The target is a DUF2634 domain-containing protein from Apilactobacillus, or possibly one domain of it: MKDIKLTKDGDISFTNGQIDMVDGIDQLSQNISVALSTPKGSFLDYKDYGLNMDFVINGFDREAGLVAIRECILSVGRVTAVNNLRCELDQEHGIATFFFSVNSTIGNFDEEQEVAINAFN

The starting design is a 77-residue minibinder: MDLEELKAELKKLIPEIRAEEEKIDPDSDPDDHIGLFYAVNQIYKAIDSSPDGDFKELEKKYEELKALLQAIGEIRQ

Computed backbone of the complex, before any changes:
């Protein structure tokens, strides 16, 4: 089954005026990236979808972030386990990068996801 | 079209996308086709956050989603 392909910025991906499509493991990787990029409460008609952002609201909380990231990835269909989850913090640029391995019903792969942690100041 | 009309049109796409998914695979998880839902959600959020700056681009993205929804209907069996 196919879905539309998104760019890394979340826009519709086109090649020569044609909408790009994605399937298989690449589609699952895209689904995880979308879930992690969607704050809970912001997804139209699915308010519980996405990442719980509490770990950045009152300053970055690494352990809460690891829990939130794991729970979000595990909520994505076909995912069976999340392994080797760790975080690298770049406080100067206001970015936390989470690294993890995904086990799924259709294959295993490694990913990383950046989360903005300083909206102001 | 104005911004409130665009917002209303985007909300109409959600049930249409779900109806098409159910025709393809009635047991499918919404996560199997999240790209369209995400694209709609991104446009909807952009309207709420900065309606004056990017409206023309948002209309273009909406028209692209409409075309994609019709194309998805063609891949069903």
């Amino acid at each position: 089954m196919k879905d539309i392909k998104l760019t890394k910025d979340g826009d519709i991906s086109f090649t020569n005026g044609q909408i790009d499509m994605v399937d298989g493991i690449d589609q699952l990787s895209q689904n995880i990236s979308v879930a992690l990029s969607t704050p809970k409460g912001s997804f139209l008609d699915y308010k519980d979808y996405g990442l719980n952002m509490d770990f950045v609201i009152n300053g970055f909380d690494r352990e809460a972030g690891l829990v939130a990231i794991r729970e979000c990835i595990l909520s994505v269909g076909r995912v069976t386990a999340v392994n080797n989850l760790r975080c690298e913090l770049d406080q100067e640029h206001g970015i936390a990068t989470f690294f993890f391995s995904v086990n799924s019903t259709i294959g295993n792969f490694d990913e990383e996801q950046e989360v903005a942690i300083n909206a102001f100041n | 079209m104005d911004l409130e009309e665009l917002k209303a049109e985007l909300k109409k796409l959600i049930p249409e996308i779900r109806a098409e998914e159910e025709k393809i695979d009635p047991d499918s998880d919404p996560d199997d086709h999240i790209g369209l839902f995400y694209a709609v959600n991104q446009i909807y959020k952009a309207i709420d956050s900065s309606p004056d700056g990017d409206f023309k681009e948002l209309e273009k993205k909406y028209e692209e989603l409409k075309a994609l929804l019709q194309a998805i209907g063609e891949i069903r069996q």

The site is made mostly of loops. On one side, target I4, I12, F14 and I19 offer a hydrophobic surface to the binder's second and third helices. On the other, target F43, L44, Y46 and Y49 meet the first and second helices. Target D3 hydrogen-bonds to the binder's backbone where the second helix begins. All structures and outcomes here come from computation, not experiment.

Round 1 makes the binder mutations E64A and I75L, both in the third helix. E64 rests against target F14, while I75 has no lasting contact with the target. The pair is predicted to improve binding and becomes the running best. A64 keeps F14 and also reaches target I19. A methyl group plausibly suits this nonpolar patch better than a carboxylate, although the gain cannot be assigned to either mutation alone.

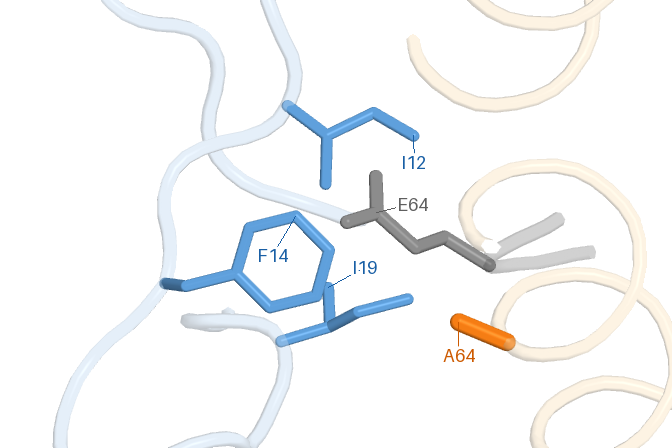
E64A beside target I12, F14 and I19, with the old side chain in gray, the new one in orange and target residues in blue. The close-ups each come from a single predicted structure, whose polar contacts are dashed; only those that persist from model to model count as bonds in the text.

Round 2 tries N41H and Y44Q in the second helix. N41 lies against target F43 and L44 and hydrogen-bonds to the L44 backbone, and Y44 also touches L44. The mutations are predicted to be tolerated, with no gain, and are not kept. H41 retains only F43, and Q44 has no regular partner. The L44 contacts may be dispensable, or new packing by the third helix may offset their loss.

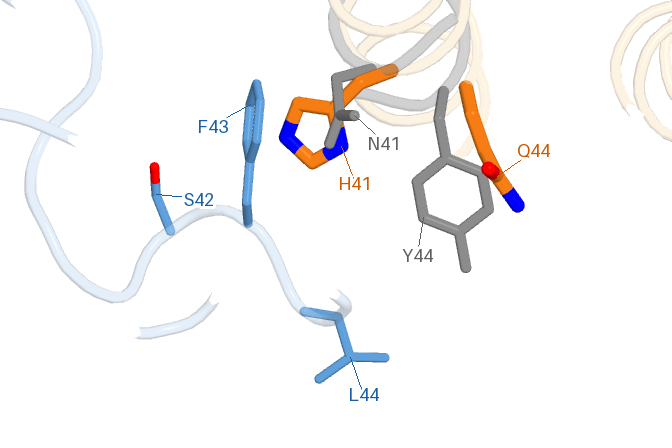
N41H and Y44Q with target S42, F43 and L44.

Round 3 combines L36N with A64T. L36, early in the second helix, touches target I4 and bonds to target D3 through its backbone, while A64 meets target F14 and I19. This design ranks worse. N36 still touches I4 but loses the D3 bond, and T64 trades I19 for target I12. Both bring polar groups to hydrophobic surfaces, so either could be responsible.

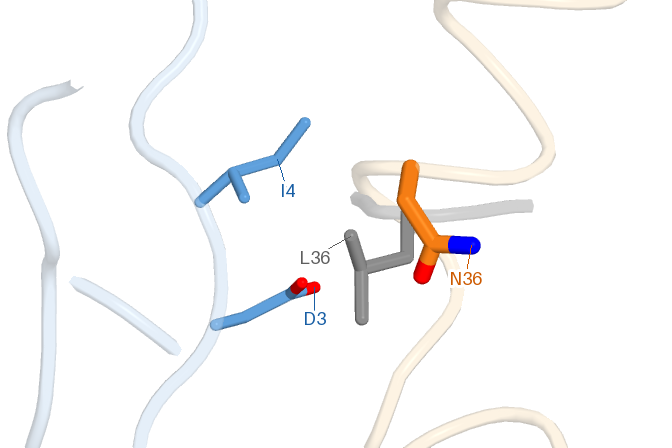
L36N with target D3 and I4.

Round 4 places P30F in the loop before the second helix, where the proline makes no consistent target contact. The ranking is essentially unchanged, and the running best stands. F30 joins the aromatic cluster of target F43, Y46 and Y49, but binder I34 loses F43, and binder I14 loses target L44 and D45. The ring appears to exchange one set of contacts for another.

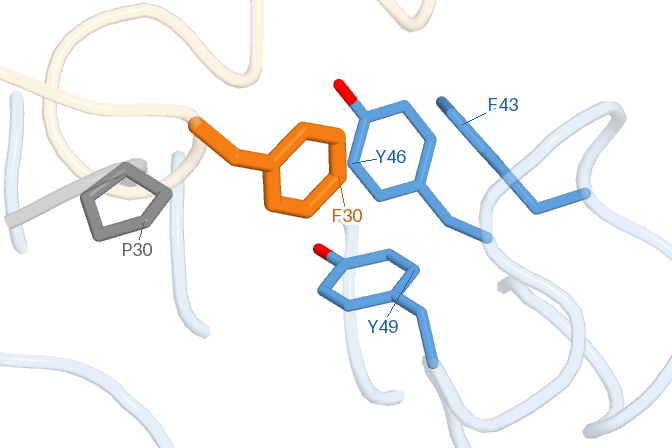
P30F with target F43, Y46 and Y49.

In round 5, A39I enlarges a second-helix residue that sits against target I12. The mutation is expected to hurt. I39 touches target I4, L6 and D11 as well as I12, while binder K61 loses its contact with I12. More contact need not mean a better fit: the branched side chain probably crowds a space suited to a methyl group.

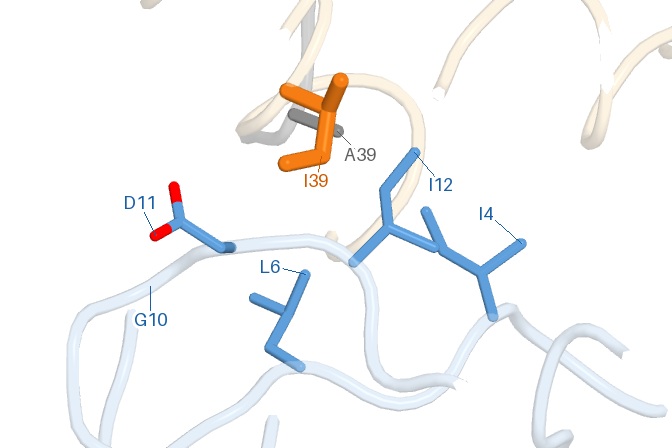
A39I with target I4, L6, G10, D11 and I12.

Round 6 reverses a charge with E22K, at a first-helix position with no regular target partner. It is predicted to be advantageous and is carried forward. K22 also stays off the target, but binder P30 now meets target Y46, and binder H33 bonds to the backbone of target K2. Lysine may complement the acidic target from a distance or settle the binder's own acidic loop; no direct contact explains the gain.

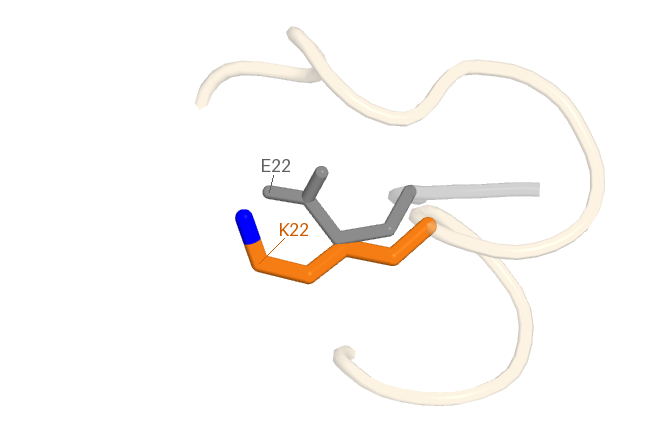
E22K, with no target residue near enough to be drawn.

Round 7 pairs N41R with L65Y. N41 contacts target F43 and L44, including the L44 backbone, and L65 in the third helix touches target I12. Together they are predicted to impair binding severely. R41 keeps F43 but hydrogen-bonds to target S42 in place of L44, while Y65 remains on I12. Binder D32 also loses its bond to target Q27, suggesting that one or both larger side chains shift the binder in its seat.

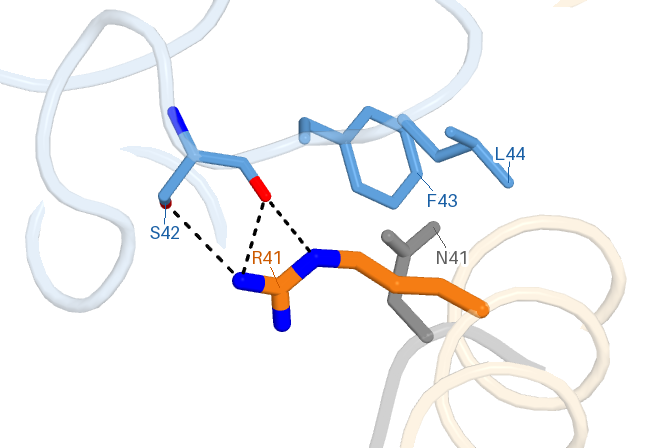
N41R with target S42, F43 and L44.

Round 8 uses L36G to remove the side chain that lies against target I4, at a residue whose backbone bonds to target D3. The result ranks worse. G36 only grazes D3 and I4. Glycine offers almost no hydrophobic surface and tends to loosen a helix, which could explain why packing and hydrogen bond fade together.

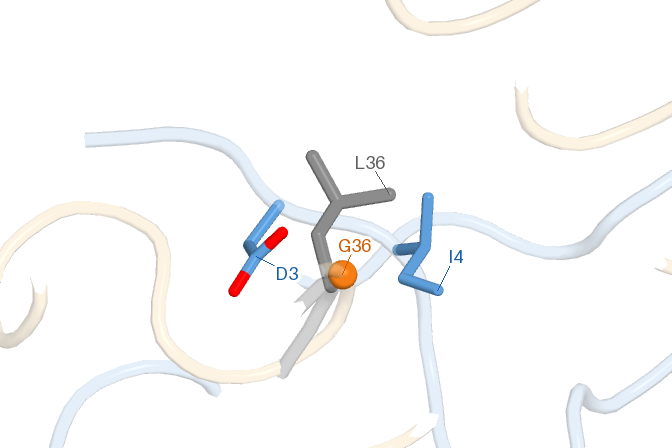
L36G with target D3 and I4.

Round 9 returns to the alanine on target I12 with A39E. The mutation is predicted to be damaging. E39 keeps I12 but brings its negative charge close to that of target D11. Repulsion probably contributes, though the uncharged isoleucine also ranks below alanine, so limited room is the simplest explanation for both.

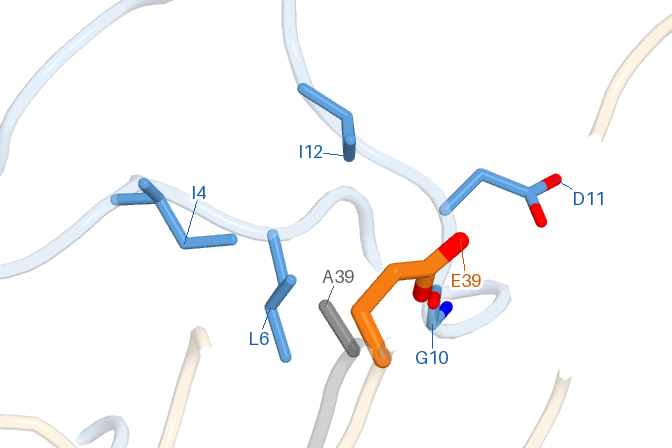
A39E with target I4, L6, G10, D11 and I12.

Round 10 introduces G73P near the end of the third helix, where the glycine has no persistent target contact. The design ranks better and becomes the running best. P73 does not engage the target either, but the residues beyond it do: binder L75 packs against target M21 and forms a backbone-to-backbone hydrogen bond with target K2, as binder Q77 does with target M1. Proline restricts the backbone and disrupts helices, so it may steer the tail into this strand-like pairing.

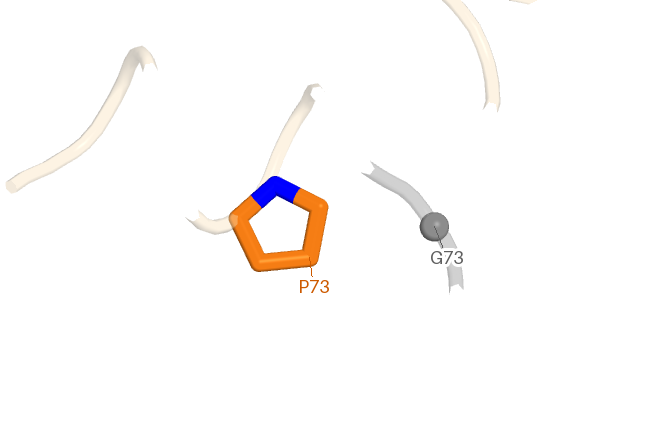
G73P, with the old binder laid onto the new pose and no target residue near enough to be drawn.

Round 11 tests A71V at a third-helix alanine with no stable target contact. It is predicted to impair binding. V71 reaches target I19 and M21, but binder N41 loses both its packing and its hydrogen bond with target L44, and binder K61 loses target I12. Added bulk at one edge may tilt the binder away from the other.

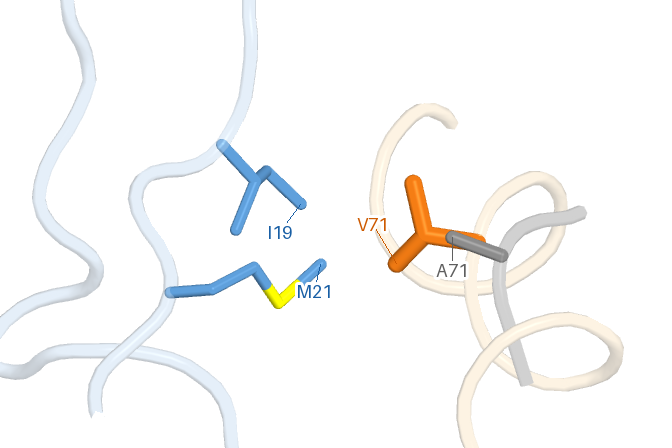
A71V with target I19 and M21, the old binder laid onto the new pose.

Round 12 brings together E20K, P30F, V40L and I43A. P30 now touches target Y46, whereas E20 in the first helix and V40 and I43 in the second have no regular target partners. The combination is expected to help, and all four mutations enter the running best. F30 again lies against target F43, Y46 and Y49, and the other three remain off the interface. Since P30F alone is neutral in an earlier design, internal repacking or the charge change may matter, but their shares cannot be separated.

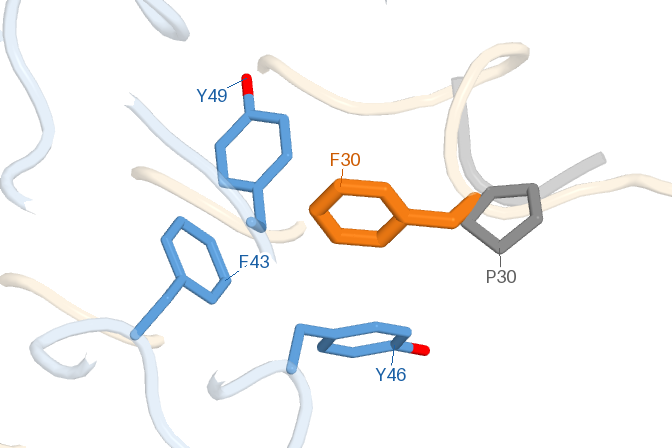
P30F with target F43, Y46 and Y49.

Round 13 makes L10I in the first helix and Y62L in the third, where neither original residue holds a target contact. The design ranks about the same and is not adopted. I10 and L62 likewise stay clear of the target, and the nearly unchanged interface suggests that the fold absorbs both substitutions.

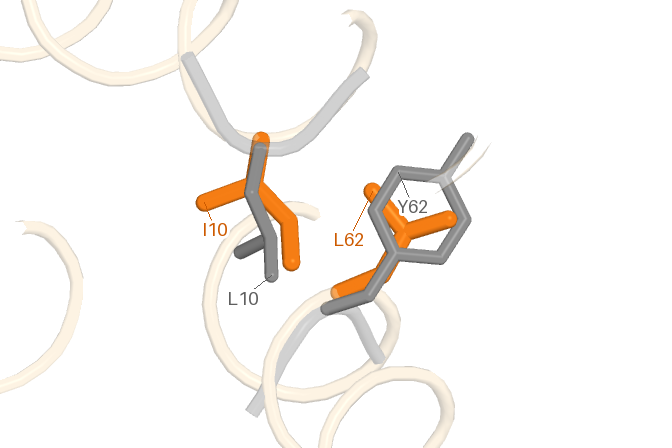
L10I and Y62L, with no target residue near enough to be drawn.

Round 14 applies D32Y, I34N, G35N and A64F. D32 touches target M1 and bonds through its backbone to target Q27. The backbones of I34 and G35 bond to target D3, the I34 side chain lies among target N31, V34 and Y49, and A64 meets target F14. The set is predicted to be severely damaging. No reliable bound arrangement emerges, so the new contacts are unknown. Disturbing the close fit at the start of the second helix is a plausible cause, but no single mutation can be blamed.

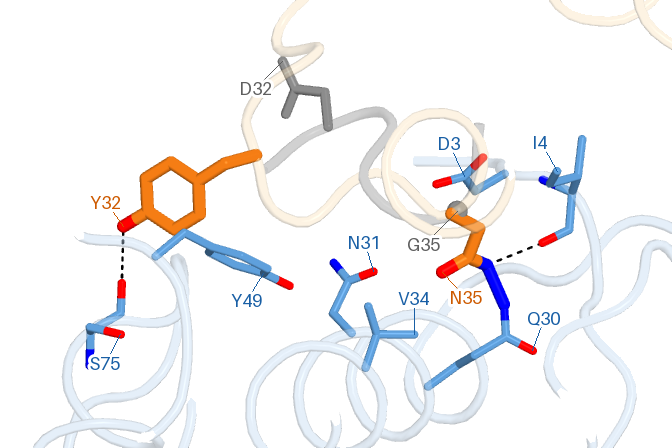
G35N and D32Y with target D3, I4, Q30, N31, V34, Y49 and S75.

Round 15 revisits A71V, with the alanine now brushing target I19 and M21. Here it is predicted to be tolerated, without displacing the running best. V71 packs against M21, while binder L68 loses I19 and binder L75 loses its backbone bond to target K2. In both settings valine seems to gain local contact at a cost elsewhere, with the balance depending on the surrounding sequence.

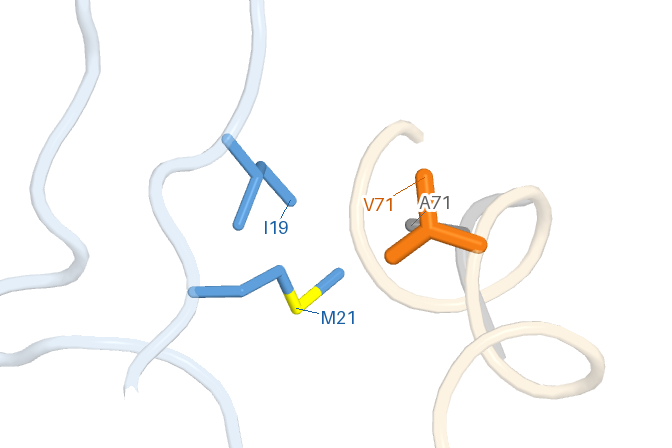
A71V with target I19 and M21.

Round 16 tries L36F. In the running best, the only steady target contact of L36 is its backbone bond to D3. The mutant ranks far worse. F36 preserves that bond but adds no packing, and binder A64 and L68 lose target F14 and I19, respectively. The rigid ring probably does not fit the leucine's space and disturbs the third helix.

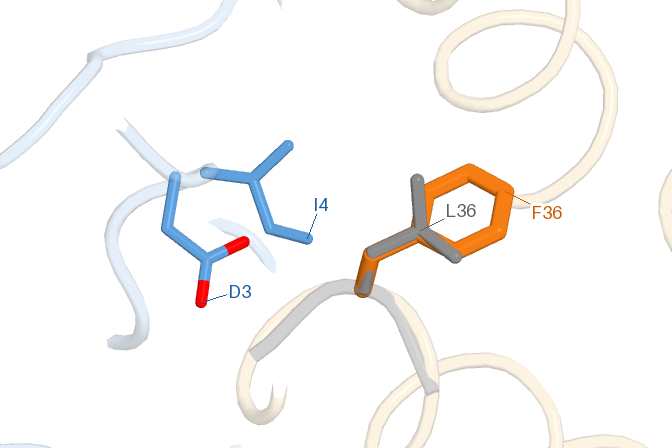
L36F with target D3 and I4.

Round 17 couples L36F with K45I, also in the second helix. L36 bonds to target D3, and K45 to the backbone of target S42. The pair is expected to hurt greatly. F36 keeps its bond, I45 scarcely reaches S42, and binder E74 and L75 lose their respective contacts with target M21 and K2. An isoleucine side chain cannot replace lysine's hydrogen bond, but L36F alone appears sufficient to explain the drop.

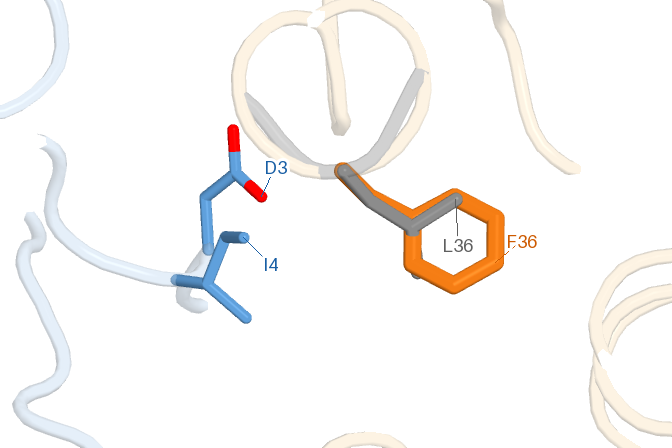
L36F beside target D3 and I4.

Round 18 joins S28A, at a loop serine with no lasting target contact, to L36F, at the leucine bonded to target D3. This design also ranks far worse. A28 stays off the target and F36 retains the bond, while binder A64 loses target F14 and binder L75 loses its pairing with target K2. Third-helix contacts suffer in every design containing F36, which points to the phenylalanine as the cause.

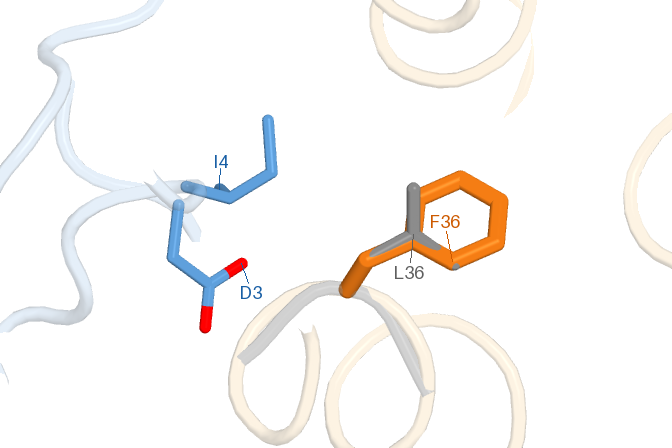
L36F next to target D3 and I4.

The best design overall is that of round 12: MDLEELKAELKKLIPEIRAKEKKIDPDSDFDDHIGLFYALNQAYKAIDSSPDGDFKELEKKYEALKALLQAIPELRQ

It carries E20K, E22K, P30F, V40L, I43A, E64A, G73P and I75L. It ranks far better than the starting design, and its interface is predicted with confidence.

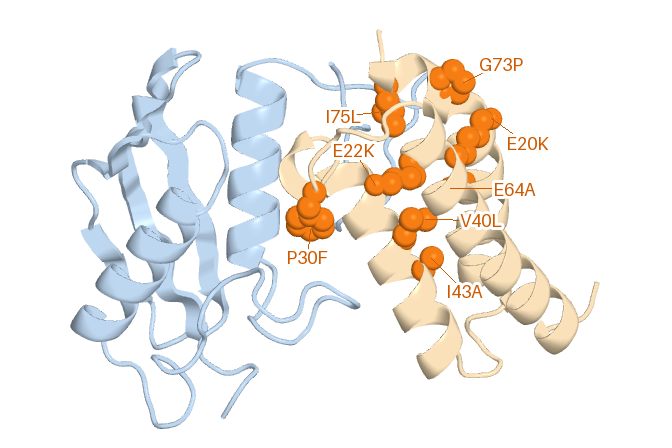
The whole final complex, with the target in pale blue, the binder in pale orange and the side chains that differ from the start as orange spheres.

For this target, the predictions favor a binder whose second helix begins against target D3, with backbone hydrogen bonds from positions 34 to 36, and whose preceding loop bonds to target Q27 and N31. Hydrophobic side chains surround this anchor: binder I34 on target V34 and Y49, binder F37 on target F43, and binder Y38 among target L6, G10, V34 and F43. A phenylalanine at binder position 30 fills out the aromatic cluster, though it brings no predicted gain alone. Binder N41, Y44 and K45 line the target loop from S42 to L44, where some substitution is tolerated.

Size appears to matter as much as hydrophobicity. The predictions prefer leucine at binder position 36 and alanine at 39, and the best design covers target I4, I12, F14 and I19 with the nonpolar A64, A67 and L68. Away from direct contact, they favor lysine at 22 and proline at 73, the latter accompanied by backbone pairing between the binder's tail and the target's N-terminus. They disfavor glycine and especially phenylalanine at 36, and bulk or negative charge at 39, and they give no reward for valine at 71. Asparagine at 36 with threonine at 64, arginine at 41 with tyrosine at 65, and the joint replacement of 32, 34, 35 and 64 are also disfavored, though only as combinations.